# Designing a minibinder for a sigma factor domain protein, swap by swap

The target is the RNA polymerase sigma factor 70 region 4 type 2 domain-containing protein from Planctomycetia.

Target sequence: MTARQIAELITSHAAVLALFARQWCADPEDAVQDAFCKLVRQSVPPGDPVAWLFRVVRTTAIDRGRVDRRRVKRETVTARPERWFAEREIDGMDAPTAVAALDALPAELREVIVARLWGGMTLEQVAAVAGCSLTTAHRRYEAGIMALRERLGVTCPK

Starting binder: MTNKELAEIIYALWSNFGNPEQVLRFAKRFADLDEDFEIDFPYDLEDMTEEEFLDFFEKILDRRR

Predicted starting complex, target first:
């Protein structure tokens, strides 16, 4: 890949990759930077660089797996909530409420929600990144959405 | 990829994350320098122009040889 292509991916995805990586590590920006370093060093560019980055960031963040209690408290500060509000009206909730509800989800559900809603990935791509079946990714997404709606007082998600 | 081009990638990361320590760790990884290698900053990163930033990090990357 060219340096320009990689810089464009950083501009478009670095923040959301950091939000994703916070599920597993205290220094999510380090995991993101490591993934971009690996991308630069690929002899054969990946066919889908965005999905590749999410997979590598996930793996790197998990491997750095000294889970730090502080990551839960800081996820919302680094998010880009205007993108979430502009694209997603999950039962009309505001950013601080949505962030608190997202932090309350089990990690497996939260990663699917982040990759789908902020990462712009299809559930098929999410399944590939998470190492699960499409059926499992779909169930986790539905469970995550239902949990968010329930926490926010929506009693009957369809 | 030239060291100047790699410095542009480092600049893109700086622009998005704004964390001097993380940007320095990234530059060291590209340069294959030990994490304890001391990089002596001439000024605060926030005060550097893009040209100064690129020149500084290009020099750091030259050490990976």
């Amino acid at each position: 890949m060219t340096a320009r292509q990689i810089a464009e991916l950083i501009t478009s995805h670095a923040a959301v990759l950091a939000l994703f990586a916070r599920q597993w590590c205290a220094d999510p920006e380090d995991a993101v930077q490591d993934a971009f370093c690996k991308l630069v060093r690929q002899s054969v560019p990946p066919g889908d660089p965005v999905a590749w980055l999410f997979r590598v960031v996930r793996t790197t963040a998990i491997d750095r797996g000294r889970v730090d209690r502080r990551r839960v408290k800081r996820e919302t500060v680094t998010a880009r909530p205007e993108r979430w509000f502009a694209e997603r009206e999950i039962d009309g909730m505001d950013a601080p409420t949505a962030v608190a509800a997202l932090d309350a989800l089990p990690a497996e559900l939260r990663e699917v929600i982040v990759a789908r809603l902020w990462g712009g990935m299809t559930l098929e791509q999410v399944a590939a990144v998470a190492g699960c079946s499409l059926t499992t990714a779909h169930r986790r997404y539905e469970a995550g959405i239902m949990a968010l709606r329930e926490r926010l007082g929506v009693t009957c998600p369809k | 990829m030239t060291n100047k081009e790699l410095a542009e990638i480092i600049y893109a990361l700086w622009s998005n994350f704004g964390n001097p320590e993380q940007v320095l760790r990234f530059a060291k990884r590209f340069a294959d320098l030990d994490e304890d290698f001391e990089i002596d900053f001439p000024y605060d990163l926030e005060d550097m122009t893009e040209e100064e930033f690129l020149d500084f990090f290009e020099k750091i990357l030259d050490r990976r040889r």

All structures here are computed, and every change in binding is a prediction rather than a measurement.

## 1. Asn16→Asp

Q: The binder's Asn16, in helix 1, rests against the target's Ile10 and Ala14. What does aspartate do here?

A: It is predicted to impair binding, so the starting design remains the baseline. No reliable pose emerges, perhaps because a charge is costly to bury against nonpolar residues.

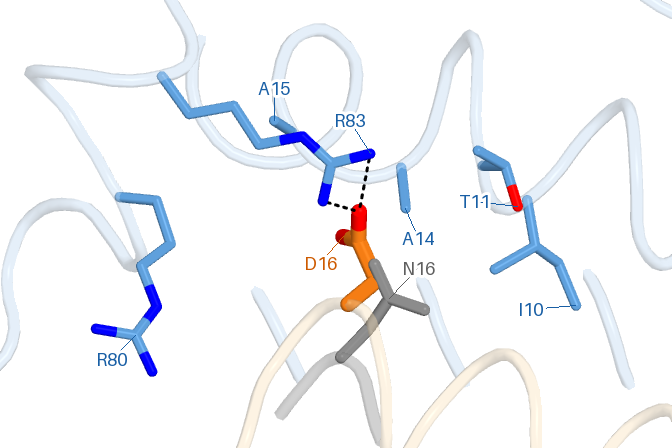
Asn16→Asp, with the old side chain in gray, the new in orange, and target residues including Ile10 and Ala14 in blue. Throughout, dashed lines are the polar contacts of just the one model drawn; a bond that most other predictions lack is treated as absent in the text.

## 2. Met1→Asn/Ile9→Tyr/Phe17→His/Phe26→His

Q: The binder's Met1 and Ile9 meet the target around Ala3, Phe17 around Ala14 and Val32, and Phe26 at Gln33 and Cys37. What if all four become more polar?

A: The variant is expected to be a weaker binder and is dropped. It cannot be placed confidently. Lost hydrophobic contact is plausible, though no single swap can be blamed.

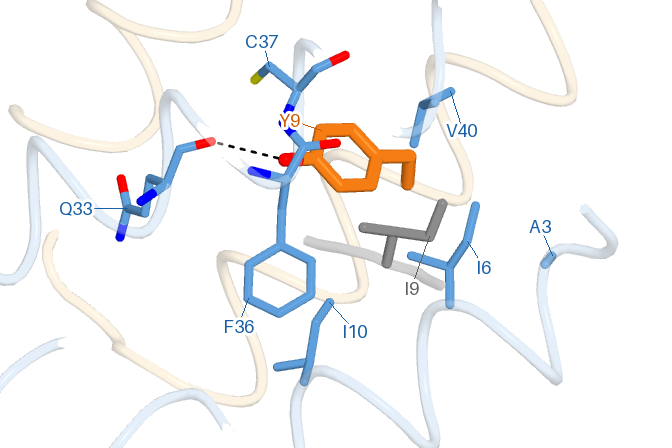
Ile9→Tyr, with target residues including Ala3, Ile6 and Ile10.

## 3. Arg29→Lys

Q: In binder helix 2, Arg29 touches the target's Asp34, makes a backbone hydrogen bond with its Arg41 and sits near its Arg64. Does a different positive side chain matter?

A: Lysine is expected to enhance affinity and joins the baseline. It keeps the hydrogen bond, forms a salt bridge with Asp34 and no longer sits close to Arg64, which probably eases repulsion.

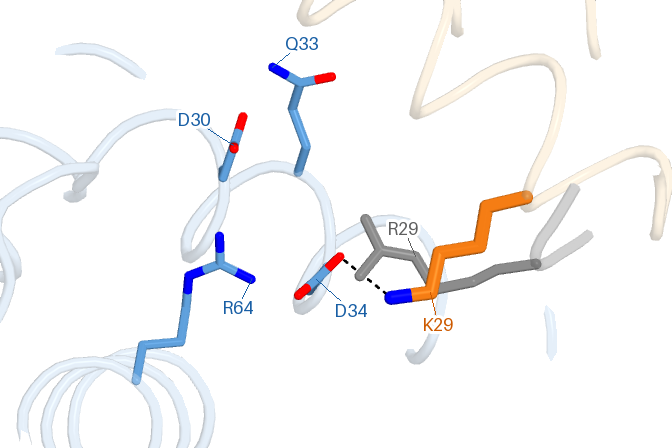
Arg29→Lys beside the target's Asp30, Gln33, Asp34 and Arg64.

## 4. Glu5→Trp

Q: Glu5, early in binder helix 1, lies against the target's Ala3. How does tryptophan fare?

A: Predicted affinity falls sharply, and Glu5 stays. Without a trustworthy pose the cause is unclear, though the ring may be too bulky.

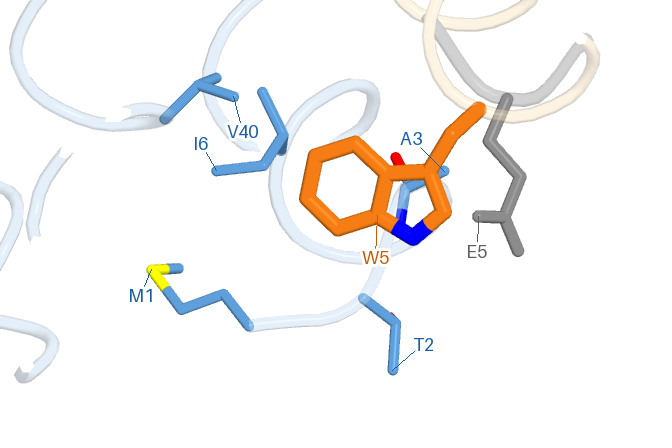
Glu5→Trp near the target's Met1, Thr2 and Ala3.

## 5. Ile9→Tyr

Q: Ile9 in binder helix 1 nestles among the target's Ala3, Ile6 and Val40. What does tyrosine do on its own?

A: It is predicted to impair binding severely and is discarded. No dependable complex emerges, suggesting that this nonpolar patch cannot fit a long ring with a polar tip.

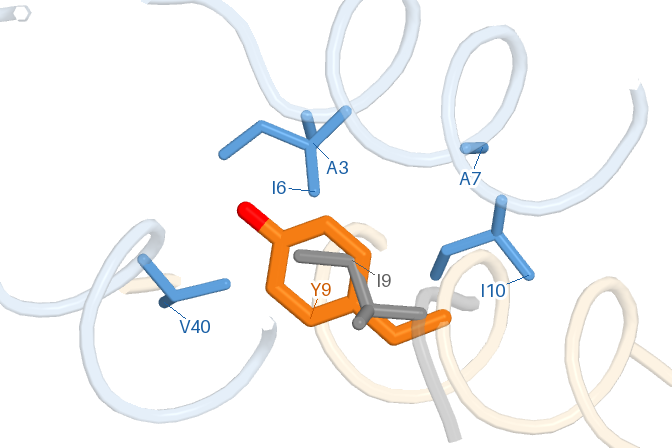
Ile9→Tyr among the target's Ala3, Ile6 and Val40.

## 6. Gln22→Leu

Q: Gln22 in binder helix 2 touches and hydrogen-bonds to the target's Glu29. What happens with nonpolar leucine?

A: This variant is expected to be a stronger binder and becomes the baseline. Leu22 lies along the target's Glu29 and Asp30 and makes a backbone hydrogen bond with Gln33. Even acidic residues have nonpolar carbons, and covering them may outweigh the lost bond.

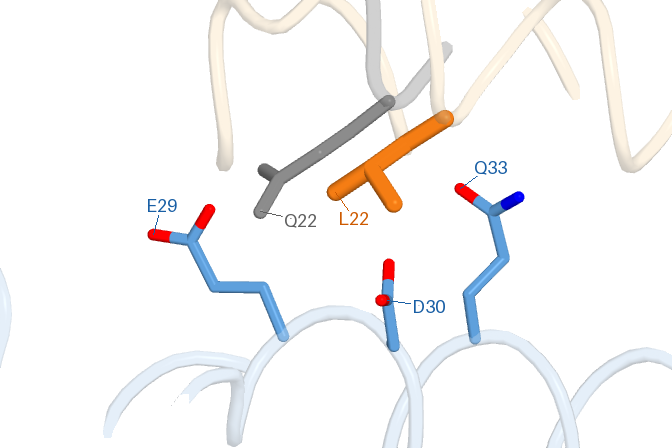
Gln22→Leu with the target's Glu29, Asp30 and Gln33.

## 7. Phe26→Asn

Q: Phe26 in binder helix 2 covers the target's Gln33 and Cys37. How does a small amide compare?

A: The swap is expected to reduce affinity, so Phe26 stays. Asn26 hydrogen-bonds to Gln33 but loses Cys37, suggesting that the ring's broad surface is worth more.

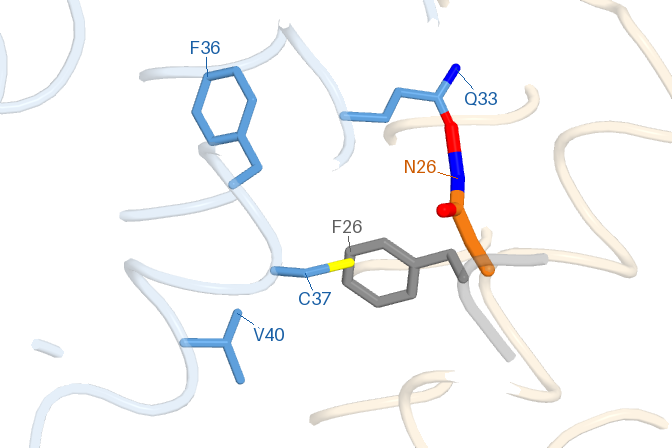
Phe26→Asn with the target's Gln33, Phe36, Cys37 and Val40.

## 8. Arg25→Tyr

Q: Arg25 in binder helix 2 forms a salt bridge with the target's Asp30. What if it becomes tyrosine?

A: A much weaker binder is predicted, with no reliable pose, and the baseline stands. Losing the charge pair on this acidic stretch is the likely cause.

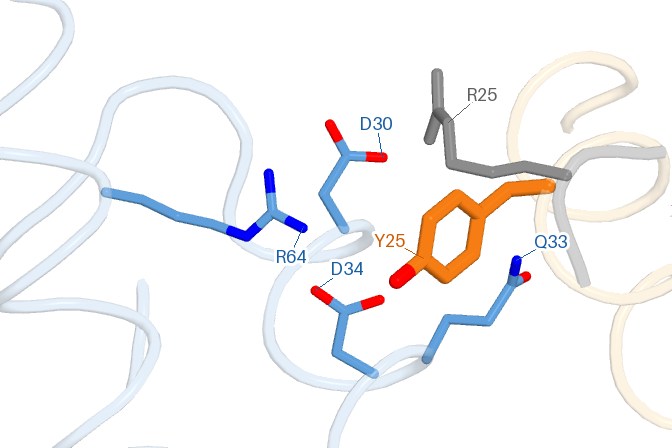
Arg25→Tyr laid onto the earlier design's pose, near the target's Asp30 and Asp34.

## 9. Asn16→Val

Q: The binder's Asn16 still contacts the target's Ile10 and Ala14. What does valine change?

A: It is predicted to improve binding and is carried forward. Val16 keeps both contacts and adds the target's Ala15, while binder Glu46 gains a salt bridge with target Arg83. Taken with the aspartate result, this suggests a preference for nonpolar side chains.

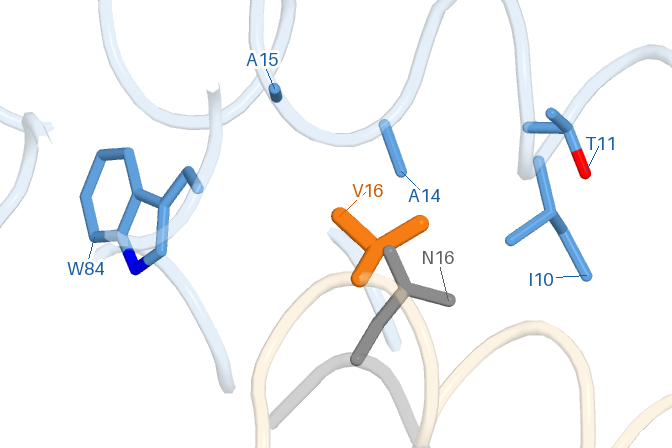
Asn16→Val with the target's Ile10, Ala14 and Ala15.

## 10. Met1→Phe/Glu5→Gln/Leu22→Ile

Q: The binder's Met1 touches the target at Ala3 and Val40, Glu5 at Ala3, and Leu22 at Glu29, Asp30 and Gln33. What comes of swapping all three?

A: Predicted affinity is about the same, so the baseline holds. Phe1 also reaches the target's Met1, Thr2 and Ile6, while Ile22 lacks the backbone hydrogen bond to Gln33. Gains and losses may cancel.

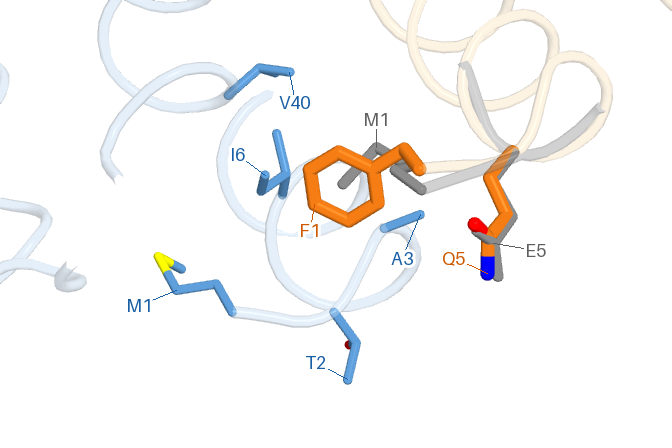
Met1→Phe/Glu5→Gln with the target's Met1, Thr2, Ala3 and Ile6.

## 11. Phe17→Thr

Q: Phe17 in binder helix 1 spans the target's Ala14, Ala18, Glu29, Val32 and Trp84. What is the effect of threonine?

A: It is expected to reduce affinity greatly and is set aside. The complex becomes uncertain, perhaps because nothing in this baseline makes up for the ring's contacts.

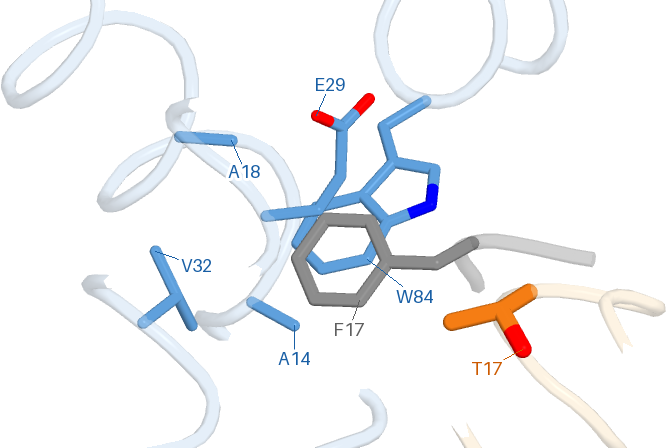
Phe17→Thr amid the target's Ala14, Ala18, Val32 and Trp84.

## 12. Met1→Leu/Glu5→Gln/Phe17→Trp/Lys29→Arg

Q: The binder's Met1 and Glu5 meet the target around Ala3, Phe17 around Ala14 and Val32, and Lys29 at Cys37 and Arg41. How do four chemically similar replacements fare?

A: Together they are predicted to impair binding badly, and none is kept. There is no convincing pose to explain why, though Arg29 undoes an earlier gain and Trp17 may be too large.

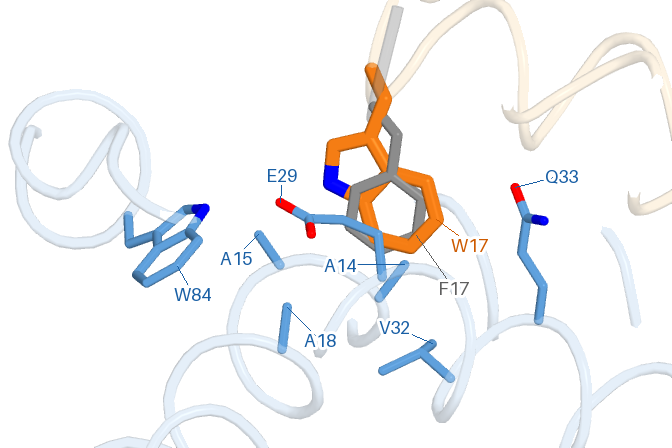
Phe17→Trp with target residues including Ala14, Val32 and Trp84.

## 13. Ser15→Gln/Phe30→Leu/Met48→Tyr

Q: Phe30 in binder helix 2 leans on the target's Cys37, Val40 and Arg41, while the binder's Ser15 and Met48 make no lasting contact. What do these swaps do together?

A: They are expected to enhance affinity, and all enter the baseline. Gln15 makes a backbone hydrogen bond with the target's Arg83, Leu30 keeps Cys37 and Val40, and Tyr48 stays off the interface in a loop. The credit cannot be assigned to any one swap.

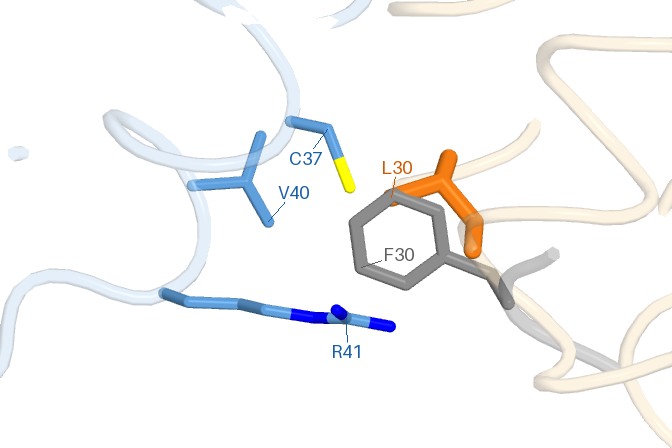
Phe30→Leu with the target's Cys37, Val40 and Arg41.

## 14. Ile9→Leu

Q: The binder's Ile9 now touches the target's Ala3 and Ile6. Does its isomer behave differently?

A: Predicted binding is essentially unchanged, and Ile9 remains. Leu9 also reaches the target's Ala7 and Ile10, but the wider contact brings no clear benefit.

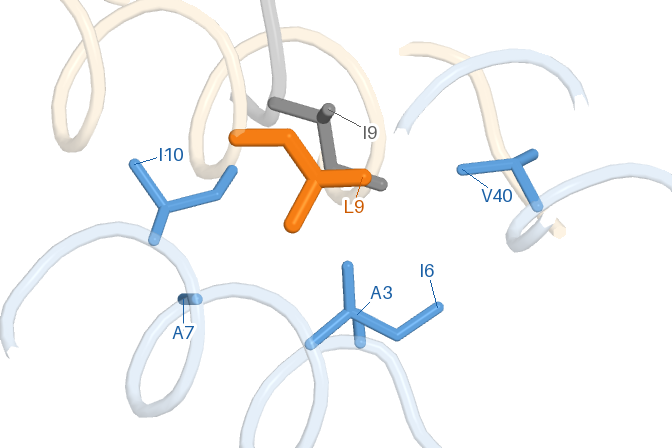
Ile9→Leu with the target's Ala3, Ile6, Ala7 and Ile10.

## 15. Ala12→Phe/Leu22→Phe/Leu30→Met

Q: The binder's Ala12 faces the target at Ala7 and Ile10, Leu22 at Glu29, Asp30 and Gln33, and Leu30 at Cys37 and Val40. What happens with longer side chains?

A: The variant is expected to be a far weaker binder and is dropped. Phe12 finds no new partners, Phe22 loses Asp30 and the hydrogen bond to Gln33, and Met30 adds the target's Arg41. The rings may crowd the interface, but neither is tested alone.

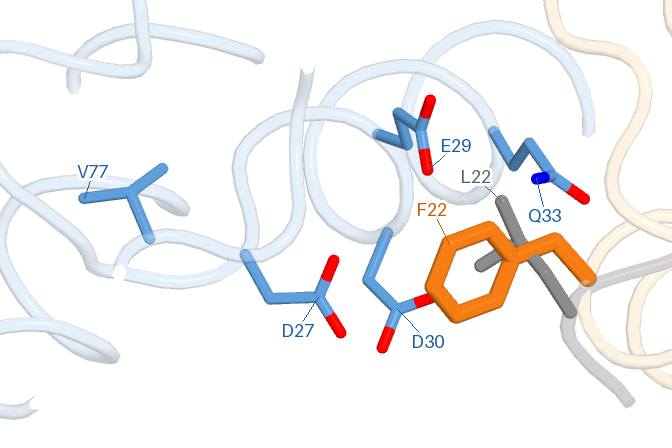
Leu22→Phe near the target's Glu29, Asp30 and Gln33.

## 16. Ile9→Leu/Leu13→Tyr/Phe17→Thr/Phe37→Thr

Q: In binder helix 1, Ile9 meets the target at Ala3 and Ile6, Leu13 at Ile10 and Gln33, and Phe17 around Ala14 and Val32. The binder's loop residue Phe37 has no regular target partner. What if all four change?

A: The combination is predicted to improve binding and becomes the baseline. Leu9 adds the target's Ala7 and Ile10, Tyr13 keeps leucine's contacts and hydrogen-bonds to Gln33, and Thr17 only grazes the target's Arg83.

Alone in earlier baselines, Leu9 is neutral and Thr17 very costly. Tyr13's new bond may help make the ring at 17 dispensable, but no variant isolates it.

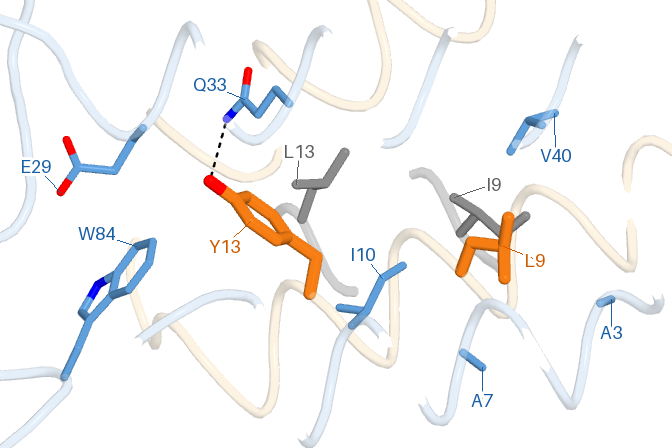
Ile9→Leu/Leu13→Tyr with the target's Ala3, Ala7, Ile10 and Gln33.

## 17. Glu35→Pro

Q: Glu35 sits in a binder loop without lasting target contact. Does a rigid proline matter?

A: Expected affinity hardly moves, and the swap is not kept. Pro35 also stays clear of the target, which probably explains the result.

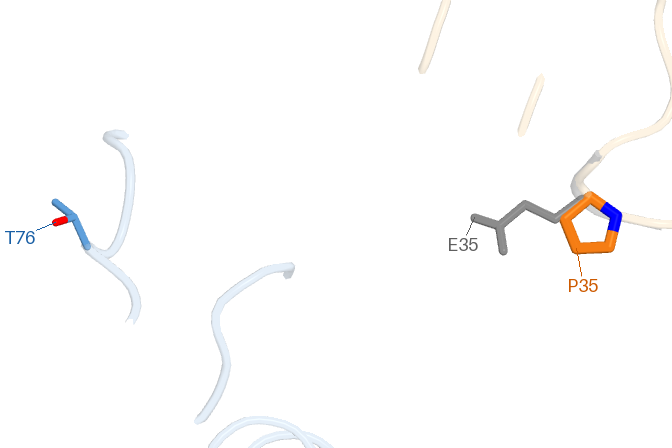
Glu35→Pro, shown with the target's Thr76.

## 18. Leu9→Tyr/Asn19→Met/Phe26→Arg/Asp32→Asn

Q: The binder's Leu9 lines the target from Ala3 to Ile10, and Phe26 meets it at Ile10, Gln33, Phe36 and Cys37. In the binder's loops, Asn19 has no lasting contact and Asp32 brushes target Arg41. How does this set fare?

A: It is expected to reduce affinity steeply, leaving the baseline in place. No credible pose emerges. Tyr9 and the loss of Phe26 are plausible causes, given the earlier single swaps.

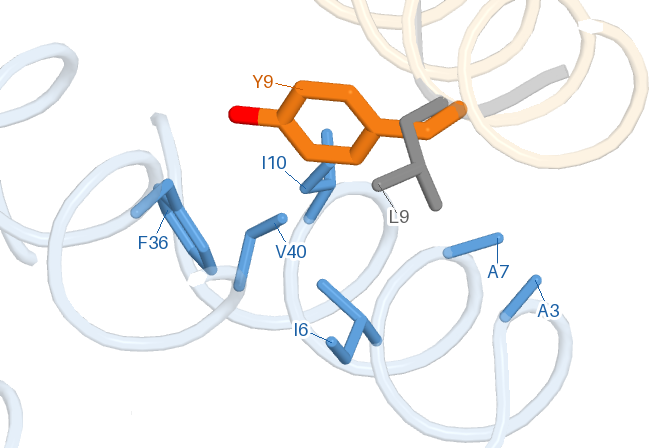
Leu9→Tyr laid onto the earlier design's pose, near the target's Ala3, Ile6 and Ile10.

## What this target wants

The best design is variant 16, predicted to bind far better than the start, with a confidently modelled interface. It combines the swaps from variants 3, 6, 9, 13 and 16.

Final binder: MTNKELAELIYAYWQVTGNPELVLRFAKKLADLDEDTEIDFPYDLEDYTEEEFLDFFEKILDRRR

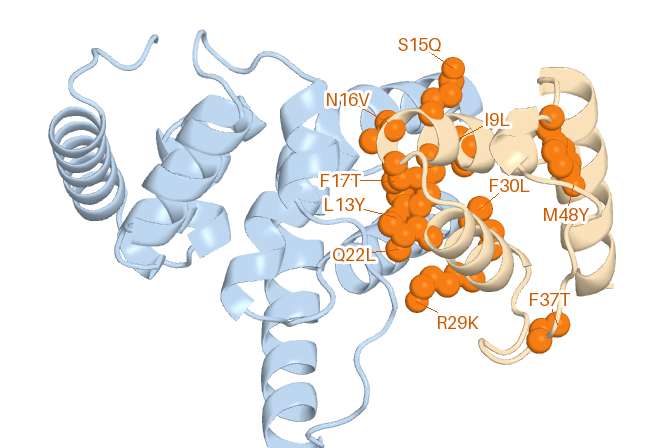
The final complex, with the target pale blue, the binder pale orange and side chains that differ from the start as orange spheres.

On binder helix 1, the predictions favor compact nonpolar side chains facing the target's helix from Ala3 to Ala14: leucine or isoleucine at 9, valine at 16 and probably alanine at 12. Binder Tyr13, introduced alongside other swaps, links the target's Ile10 and Gln33.

On helix 2, they favor leucine at 22 beside the target's Glu29 and phenylalanine at 26 over its Gln33, Phe36 and Cys37, with a hydrophobic residue at 30 also covering Cys37. Arginine at 25 and lysine at 29 supply positive charge for the target's Asp27, Asp30 and Asp34.

The predictions argue against tryptophan at binder position 5, tyrosine at 9 or 25, aspartate at 16, a polar residue at 26 and probably paired rings at 12 and 22. Position 17 depends on context: threonine is very costly alone yet appears in the best design, so a swap there should be judged together with its neighbors.